A helical minibinder for a secreted protein from Pseudomonadota

A site that mixes nonpolar and charged side chains poses a problem of balance: a binder gains by shielding hydrocarbon from water, but pays for any polar group it buries without a partner. The target here, a secreted protein from Pseudomonadota, presents such a mixture on a set of strands and an adjoining loop. The structures are computed, and each outcome reflects a prediction about the interface rather than a measurement of affinity.

The target sequence is: MRILPSLVLAAGLLSGSAAWADPVPADKMDYVGNWQGKDMQLSLSKEGKVEYKRGRPNDQVNLSIDLKGFKGNNFEAGVAFVRTTFVVSKPPHREDGKWKMTVDGVELTRAD

The starting binder, 78 residues with three helices, is: SEMSLEEVEKQERRNAKHHKEGKKNFKKAIKAAEGDPKLKKDLEDLHKDHEKADPNDHDAMILLAMRLKKIMKEAKNQ

Structure prediction before any mutation:
């Protein structure tokens, strides 16, 4: 009894509007894909799954969080009420025959 | 185009707002977990680390979010 009611209440508070990812809006589909840069890898799916790797190749942390939406060129992601913003100073664009964007000061190239 | 000083400050204010809301929601979640000592302890430990974190250090904030995800999964499986 104690565990079940507490679990339901805590899960409800933690699962609020953050229970699932927001899908990528139609006008942001160029963000979708697998992006690679210096000591940073970022993957965004159409369903709003954000996979993020940062650090040196032998000390990489592989993270999976949910898209919480876009604000201008920037997007927010996280879990429940803990979120952060990926700052996109240069949104997806074609450069030298490749798709590029700049996230948190890191230039990323989309793998095709 | 690069972000202006004004745009940076606006983004930092948004990050601070989310961080403040997160602190408040941690307190609510901890109180709701009062009948579950393990969940309450895990949330308290994460709350302390979240409180100390720089909301503009998004790597730190992502790691805190992943810890919360783990806590939620473990609570669901009990």
């Amino acid at each position: 009894m104690r565990i079940l009611p507490s679990l339901v209440l805590a899960a409800g508070l933690l699962s609020g509007s953050a229970a699932w990812a927001d899908p990528v809006p139609a006008d942001k589909m160029d963000y979708v894909g697998n992006w690679q840069g210096k000591d940073m890898q970022l993957s965004l799916s159409k369903e709003g799954k954000v996979e993020y790797k940062r650090g040196r190749p032998n000390d990489q942390v592989n993270l999976s969080i949910d898209l919480k939406g876009f604000k201008g060129n920037n997007f927010e992601a996280g879990v429940a009420f803990v979120r952060t913003t990926f700052v996109v100073s240069k949104p997806p664009h074609r450069e030298d025959g490749k798709w590029k964007m700049t996230v948190d000061g890191v230039e990323l190239t989309r793998a095709d | 185009s690069e972000m202006s000083l004004e745009e940076v400050e606006k983004q930092e204010r948004r990050n601070a707002k989310h961080h403040k809301e997160g602190k408040k929601n941690f307190k609510k979640a901890i109180k709701a977990a009062e009948g579950d000592p393990k969940l309450k302890k895990d949330l308290e430990d994460l709350h302390k680390d979240h409180e100390k974190a720089d909301p503009n250090d998004h790597d730190a904030m992502i790691l805190l979010a992943m810890r919360l995800k783990k806590i939620m999964k473990e609570a669901k499986n009990q």

The binder meets the target mainly through helices 1 and 3. Each mutant is made from, and compared with, the best design so far, called the baseline.

Mutating binder serine 1 to glutamine and phenylalanine 26 to asparagine is predicted to be strongly deleterious. In the baseline, Ser1 only grazes target Ser89, while Phe26 on helix 1 rests against target Phe81 and Val82. The mutant cannot be placed reliably on the target. Losing an aromatic ring beside this nonpolar pair is the likelier cause, although the two mutations are not separated.

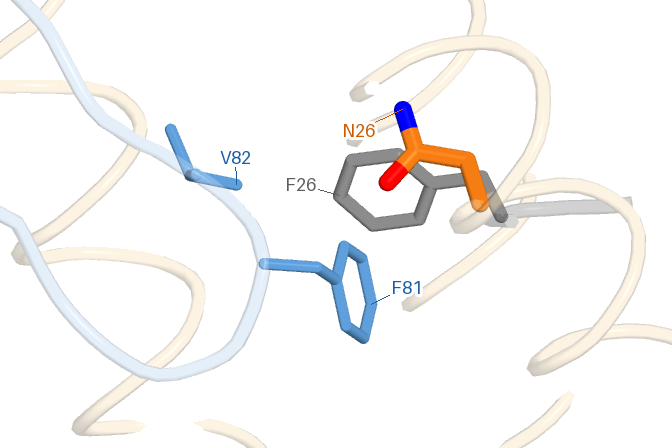
Binder phenylalanine 26 to asparagine beside target Phe81 and Val82, with the old side chain gray, the new one orange and the target residues blue. The close-ups each come from a single predicted structure, whose polar contacts are dashed; the text counts only contacts that most of the models share.

Alanine 29 to serine, together with alanine 65 to glutamate, is predicted to be highly deleterious. Ala29 on helix 1 lies at the fringe of the interface, whereas Ala65 on helix 3 sits against target Gly78, Val79 and Val82. No dependable model of the complex emerges. A carboxylate would plausibly be costly to bury among these residues, but this pair alone cannot assign the blame.

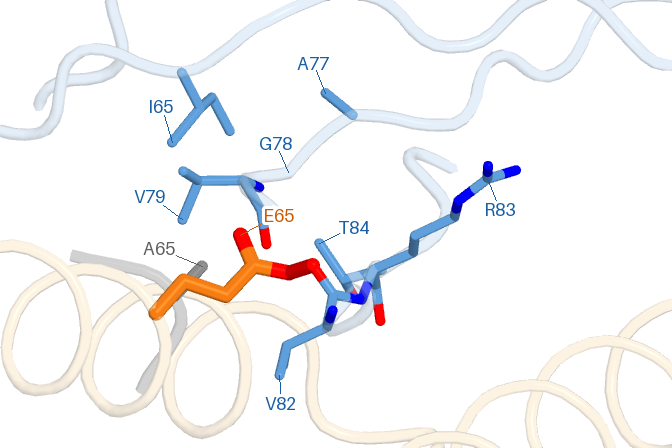
Binder alanine 65 to glutamate, among target residues including Gly78, Val79 and Val82.

Changing leucine 68 to phenylalanine, on helix 3, is predicted to be deleterious. The leucine contacts target Phe81 and Val82, and the ring keeps both while also reaching Ala80. These contacts do not explain the loss; perhaps the flat, rigid ring fits the space less comfortably.

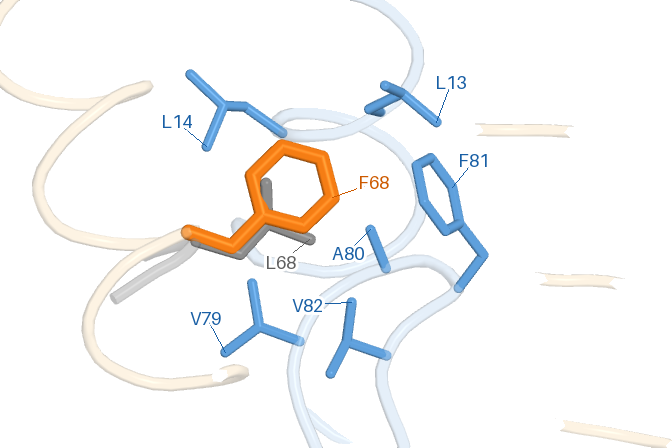
Binder leucine 68 to phenylalanine, near target Val79, Ala80, Phe81 and Val82.

For phenylalanine 26 to arginine, the predicted effect is strongly deleterious. Arginine still lies against target Phe81 but gives up Val82. Binder Leu68 also trades target Val82 for Val79, and binder Lys69 exchanges its hydrogen bond to the backbone of target Ser64 for a salt bridge with target Asp66. This single mutation suggests that a charged side chain, even one with a long hydrocarbon stem, is a poor substitute for the ring.

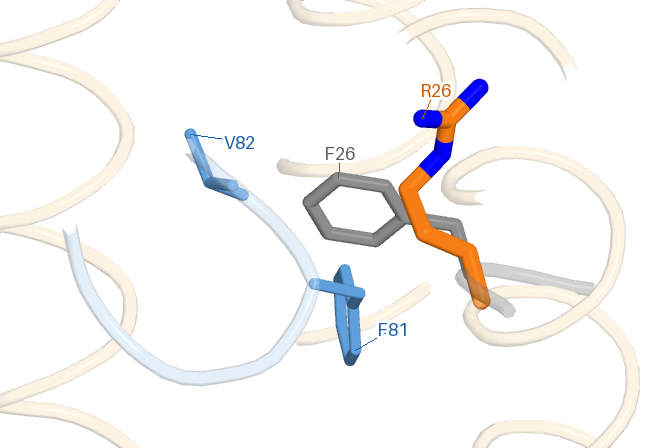
Binder phenylalanine 26 to arginine, beside target Phe81 and Val82.

The mutant combining phenylalanine 26 to lysine with glutamine 78 to leucine is predicted to be deleterious by a wide margin. Lys26 keeps target Phe81 and loses Val82, while the terminal Leu78 merely brushes target Ser6. The binder shifts, drawing its His18 away from packing against target Arg83 and its Ala65 away from target Gly78. A role for Leu78 is not excluded, but the result fits a need for nonpolar bulk at position 26.

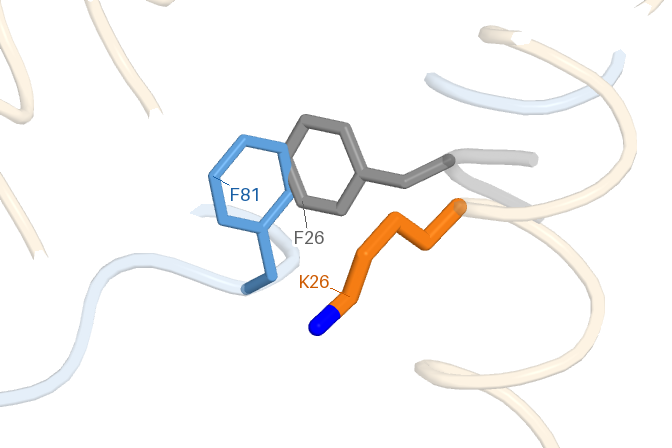
Binder phenylalanine 26 to lysine beside target Phe81, with the old binder laid onto the new pose.

Histidine 18 to asparagine, with glutamate 51 to aspartate, is predicted to be beneficial. On helix 1, Asn18 preserves the histidine's hydrogen bond to target Glu76 and its contact with Arg83, but no longer presses against the glutamate. Position 51, on helix 2, has no lasting contact with the target in either form. The smaller amide may make the same bond with less crowding, though neither mutation is tested alone. Both enter the baseline.

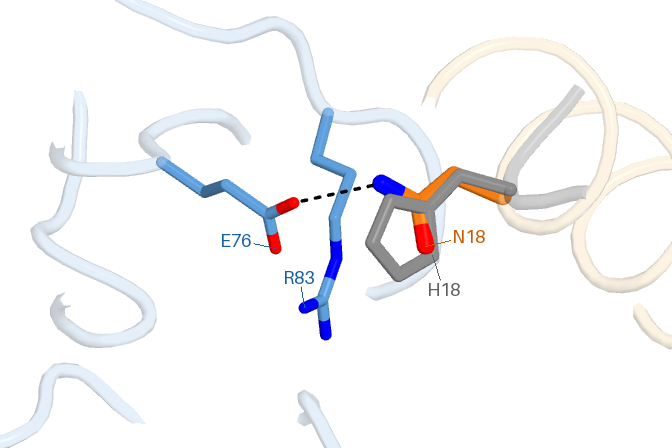
Binder histidine 18 to asparagine, beside target Glu76 and Arg83.

Mutating lysine 69 to valine, on helix 3, is predicted to be deleterious. In this baseline the lysine hydrogen-bonds to the backbone and side chain of target Ser64 and lies along Val79. Valine retains only the nonpolar contact, and binder Asn18 also loses target Arg83. The lysine appears useful because it joins a hydrocarbon stem to a distant hydrogen-bond donor.

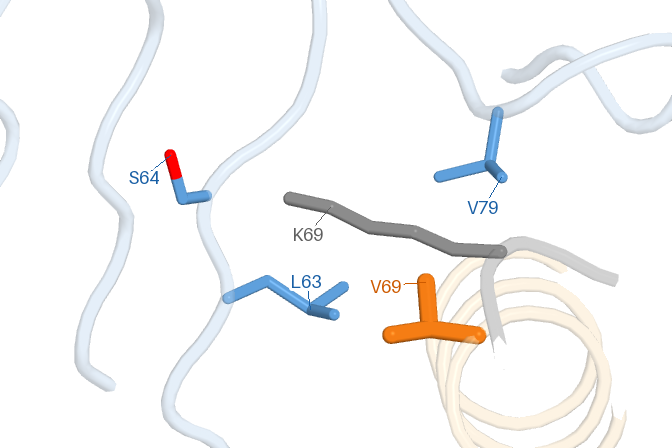
Binder lysine 69 to valine, near target Leu63, Ser64 and Val79.

With leucine 68 to lysine, the prediction is strongly deleterious. The leucine now nestles against target Val79, Phe81 and Val82, and the mutant yields no trustworthy bound arrangement. These neighbours offer an ammonium group no countercharge, which probably makes it costly to remove from water. Given the phenylalanine result, both shape and polarity seem to matter here.

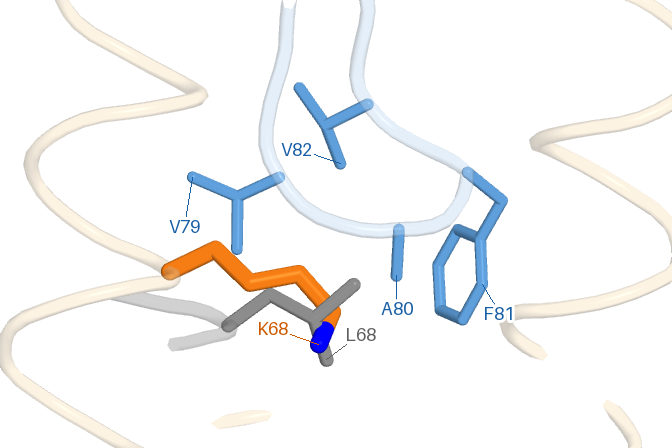
Binder leucine 68 to lysine, beside target Val79, Ala80, Phe81 and Val82.

Asparagine 18 to phenylalanine is predicted to be deleterious. The ring lies against target Glu76 and Arg83 but cannot hydrogen-bond to the carboxylate, and binder Ala29 loses contact with target Phe81. Histidine and asparagine both supply that bond, so a polar partner for Glu76 seems preferable to simply covering it.

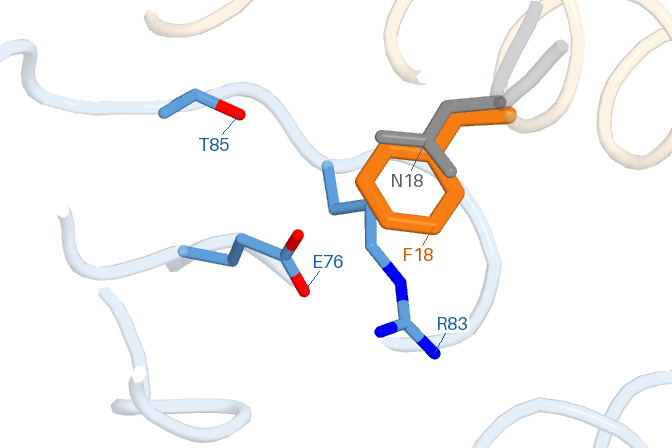
Binder asparagine 18 to phenylalanine, near target Glu76, Arg83 and Thr85.

On helix 3, binder leucine 63 to methionine is predicted to be neutral. Either side chain only skims target Val61 and Leu63. Exchanging nonpolar groups of similar size at so loose a contact presumably changes little, and the baseline keeps its leucine.

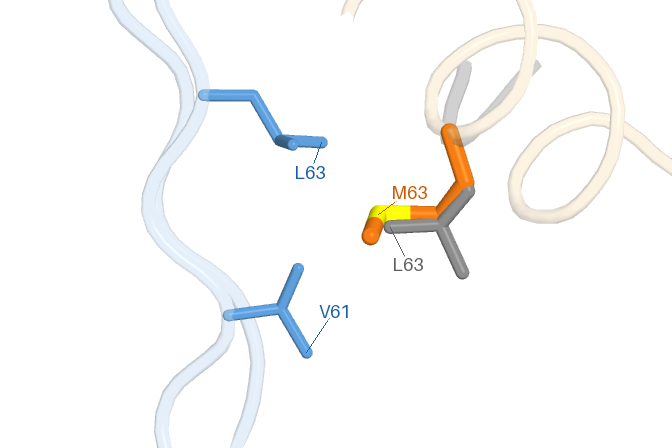
Binder leucine 63 to methionine, beside target Val61 and Leu63.

Changing alanine 65 to isoleucine is predicted to be strongly beneficial. The isoleucine retains the alanine's contacts with target Gly78, Val79 and Val82 and extends to target Leu63, Arg83 and Thr84. The binder settles differently: its Ile62 and Met66 reach target Val61 and its Arg14 reaches target Glu76, while its Leu68 leaves target Phe81. The branched hydrocarbon probably fills space that a methyl group leaves open, without the charge that glutamate brings. This mutant becomes the baseline.

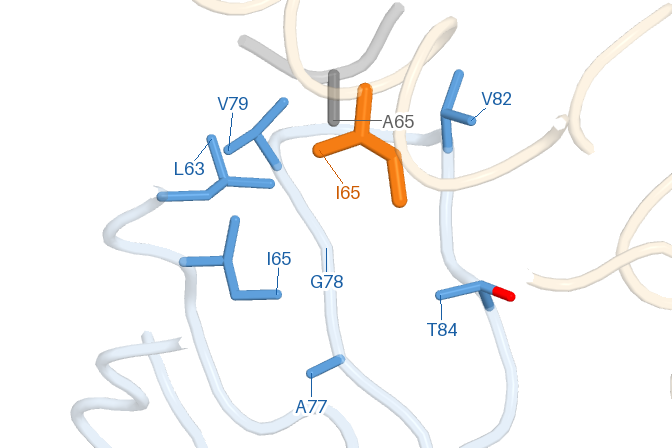
Binder alanine 65 to isoleucine, among target residues including Leu63, Gly78, Val79, Val82 and Thr84.

For leucine 43 to serine, on helix 2, the predicted effect is neutral. A glancing contact with target Leu14 gives way to one with Leu9. Binder Ala33 and Leu39 also meet target Leu9, and binder Asp59 comes to rest against target Arg54. These additions bring no evident net gain, and the serine is not retained.

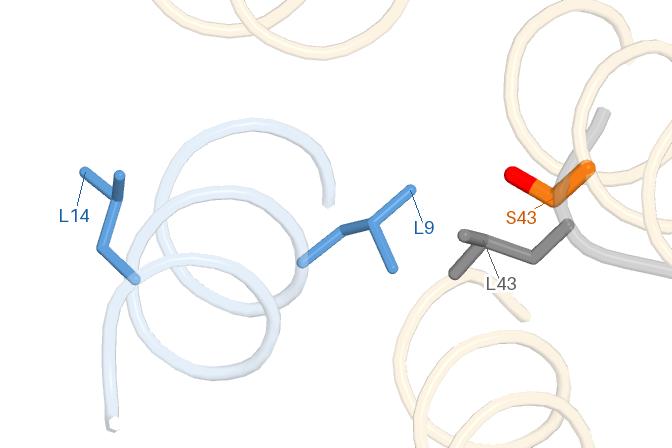
Binder leucine 43 to serine, near target Leu9 and Leu14.

Alanine 29 to serine, this time with aspartate 36 to leucine, is predicted to be neutral. Serine touches target Phe81 as alanine does in this baseline, and position 36, in a binder loop, moves from target Leu7 to Ser6. Neither mutation is kept. The tolerance of Ser29 points to Glu65 as the trouble in the earlier pair, although the background differs.

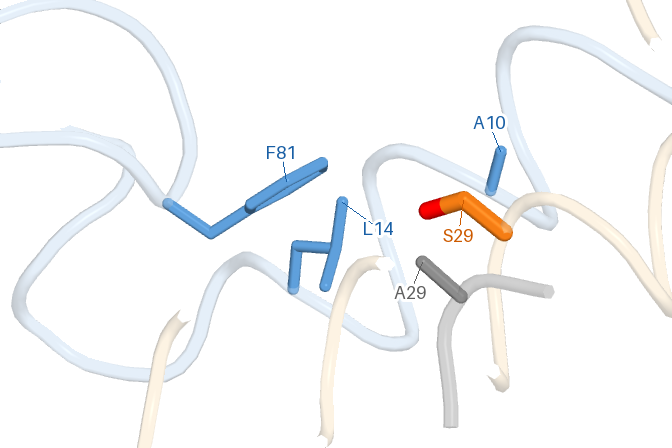
Binder alanine 29 to serine, near target Ala10, Leu14 and Phe81.

The mutant carrying glutamine 11 to histidine and aspartate 36 to isoleucine is predicted to leave binding about unchanged. On helix 1, His11 stays against target Thr85 but lacks the glutamine's hydrogen bonds to Asn74 and Thr85. Position 36 contacts target Val8 in place of Leu7. Unless the two changes offset each other, those bonds contribute little, perhaps because water can replace them. The baseline stands.

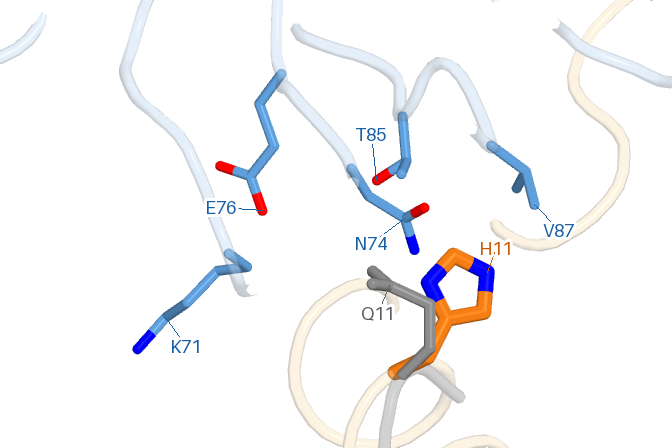
Binder glutamine 11 to histidine, near target residues including Asn74, Thr85 and Val87.

Glycine 22 to isoleucine, on helix 1, is predicted to be neutral. Where glycine scarcely reaches target Phe81, isoleucine lies against Phe81 and Val82. However, binder His50 loses target Val82, binder Leu68 loses target Val79, and binder Arg14 no longer rests on target Glu76. The gains and losses may cancel, and the mutation is set aside.

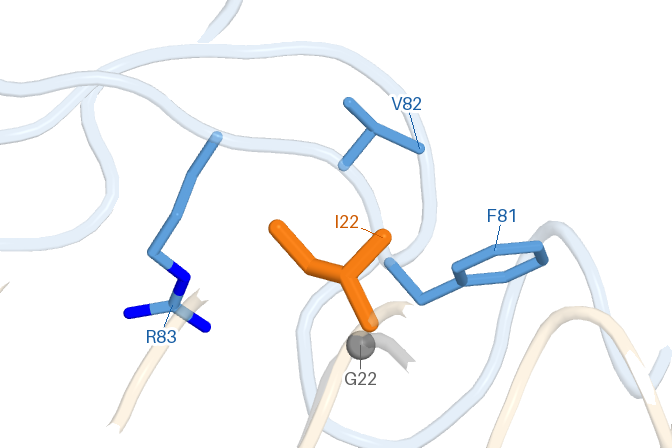
Binder glycine 22 to isoleucine, beside target Phe81, Val82 and Arg83.

Mutating alanine 29 to glutamine has a neutral predicted effect. Glutamine keeps target Phe81 and adds Leu13, while binder Leu68 regains target Phe81. Position 29 apparently accepts polar side chains of different lengths without profiting from them, and alanine remains.

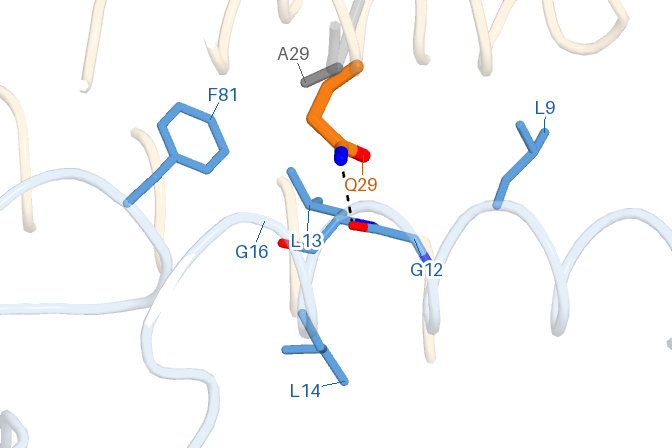
Binder alanine 29 to glutamine, near target residues including Leu13, Leu14 and Phe81.

The best design overall carries histidine 18 to asparagine, glutamate 51 to aspartate and alanine 65 to isoleucine. Its interface is modelled with confidence and is predicted to be far better than that of the starting binder.

Its sequence is: SEMSLEEVEKQERRNAKNHKEGKKNFKKAIKAAEGDPKLKKDLEDLHKDHDKADPNDHDAMILLIMRLKKIMKEAKNQ

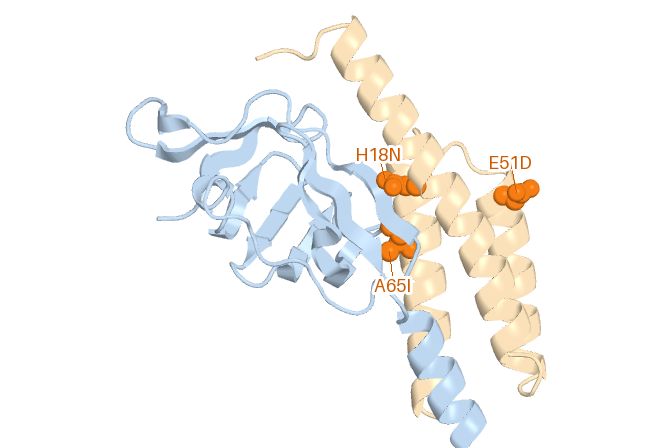
The whole final complex, with the target pale blue, the binder pale orange and the side chains that differ from the start as orange spheres.

The predictions favor a binder that covers target Val79, Phe81 and Val82 and the neighbouring strand surface with well-fitted nonpolar side chains: isoleucine at binder position 65, phenylalanine at 26 and leucine at 68. Binder Ile62 and Met66 extend this surface over target Val61 and Leu63, though neither is tested by mutation. Around it, the favored polar groups are a compact hydrogen-bond donor at position 18 for target Glu76 and a long one, lysine, at 69 for target Ser64.

The predictions argue against charge at binder positions 26 and 68, and probably at 65, against phenylalanine at 18 or 68, and against shortening Lys69 to valine. The substitutions tried at 11, 22, 29, 36, 43 and 63 make little difference. Extra contacts at the margins are predicted to offer less than a close nonpolar fit at the centre.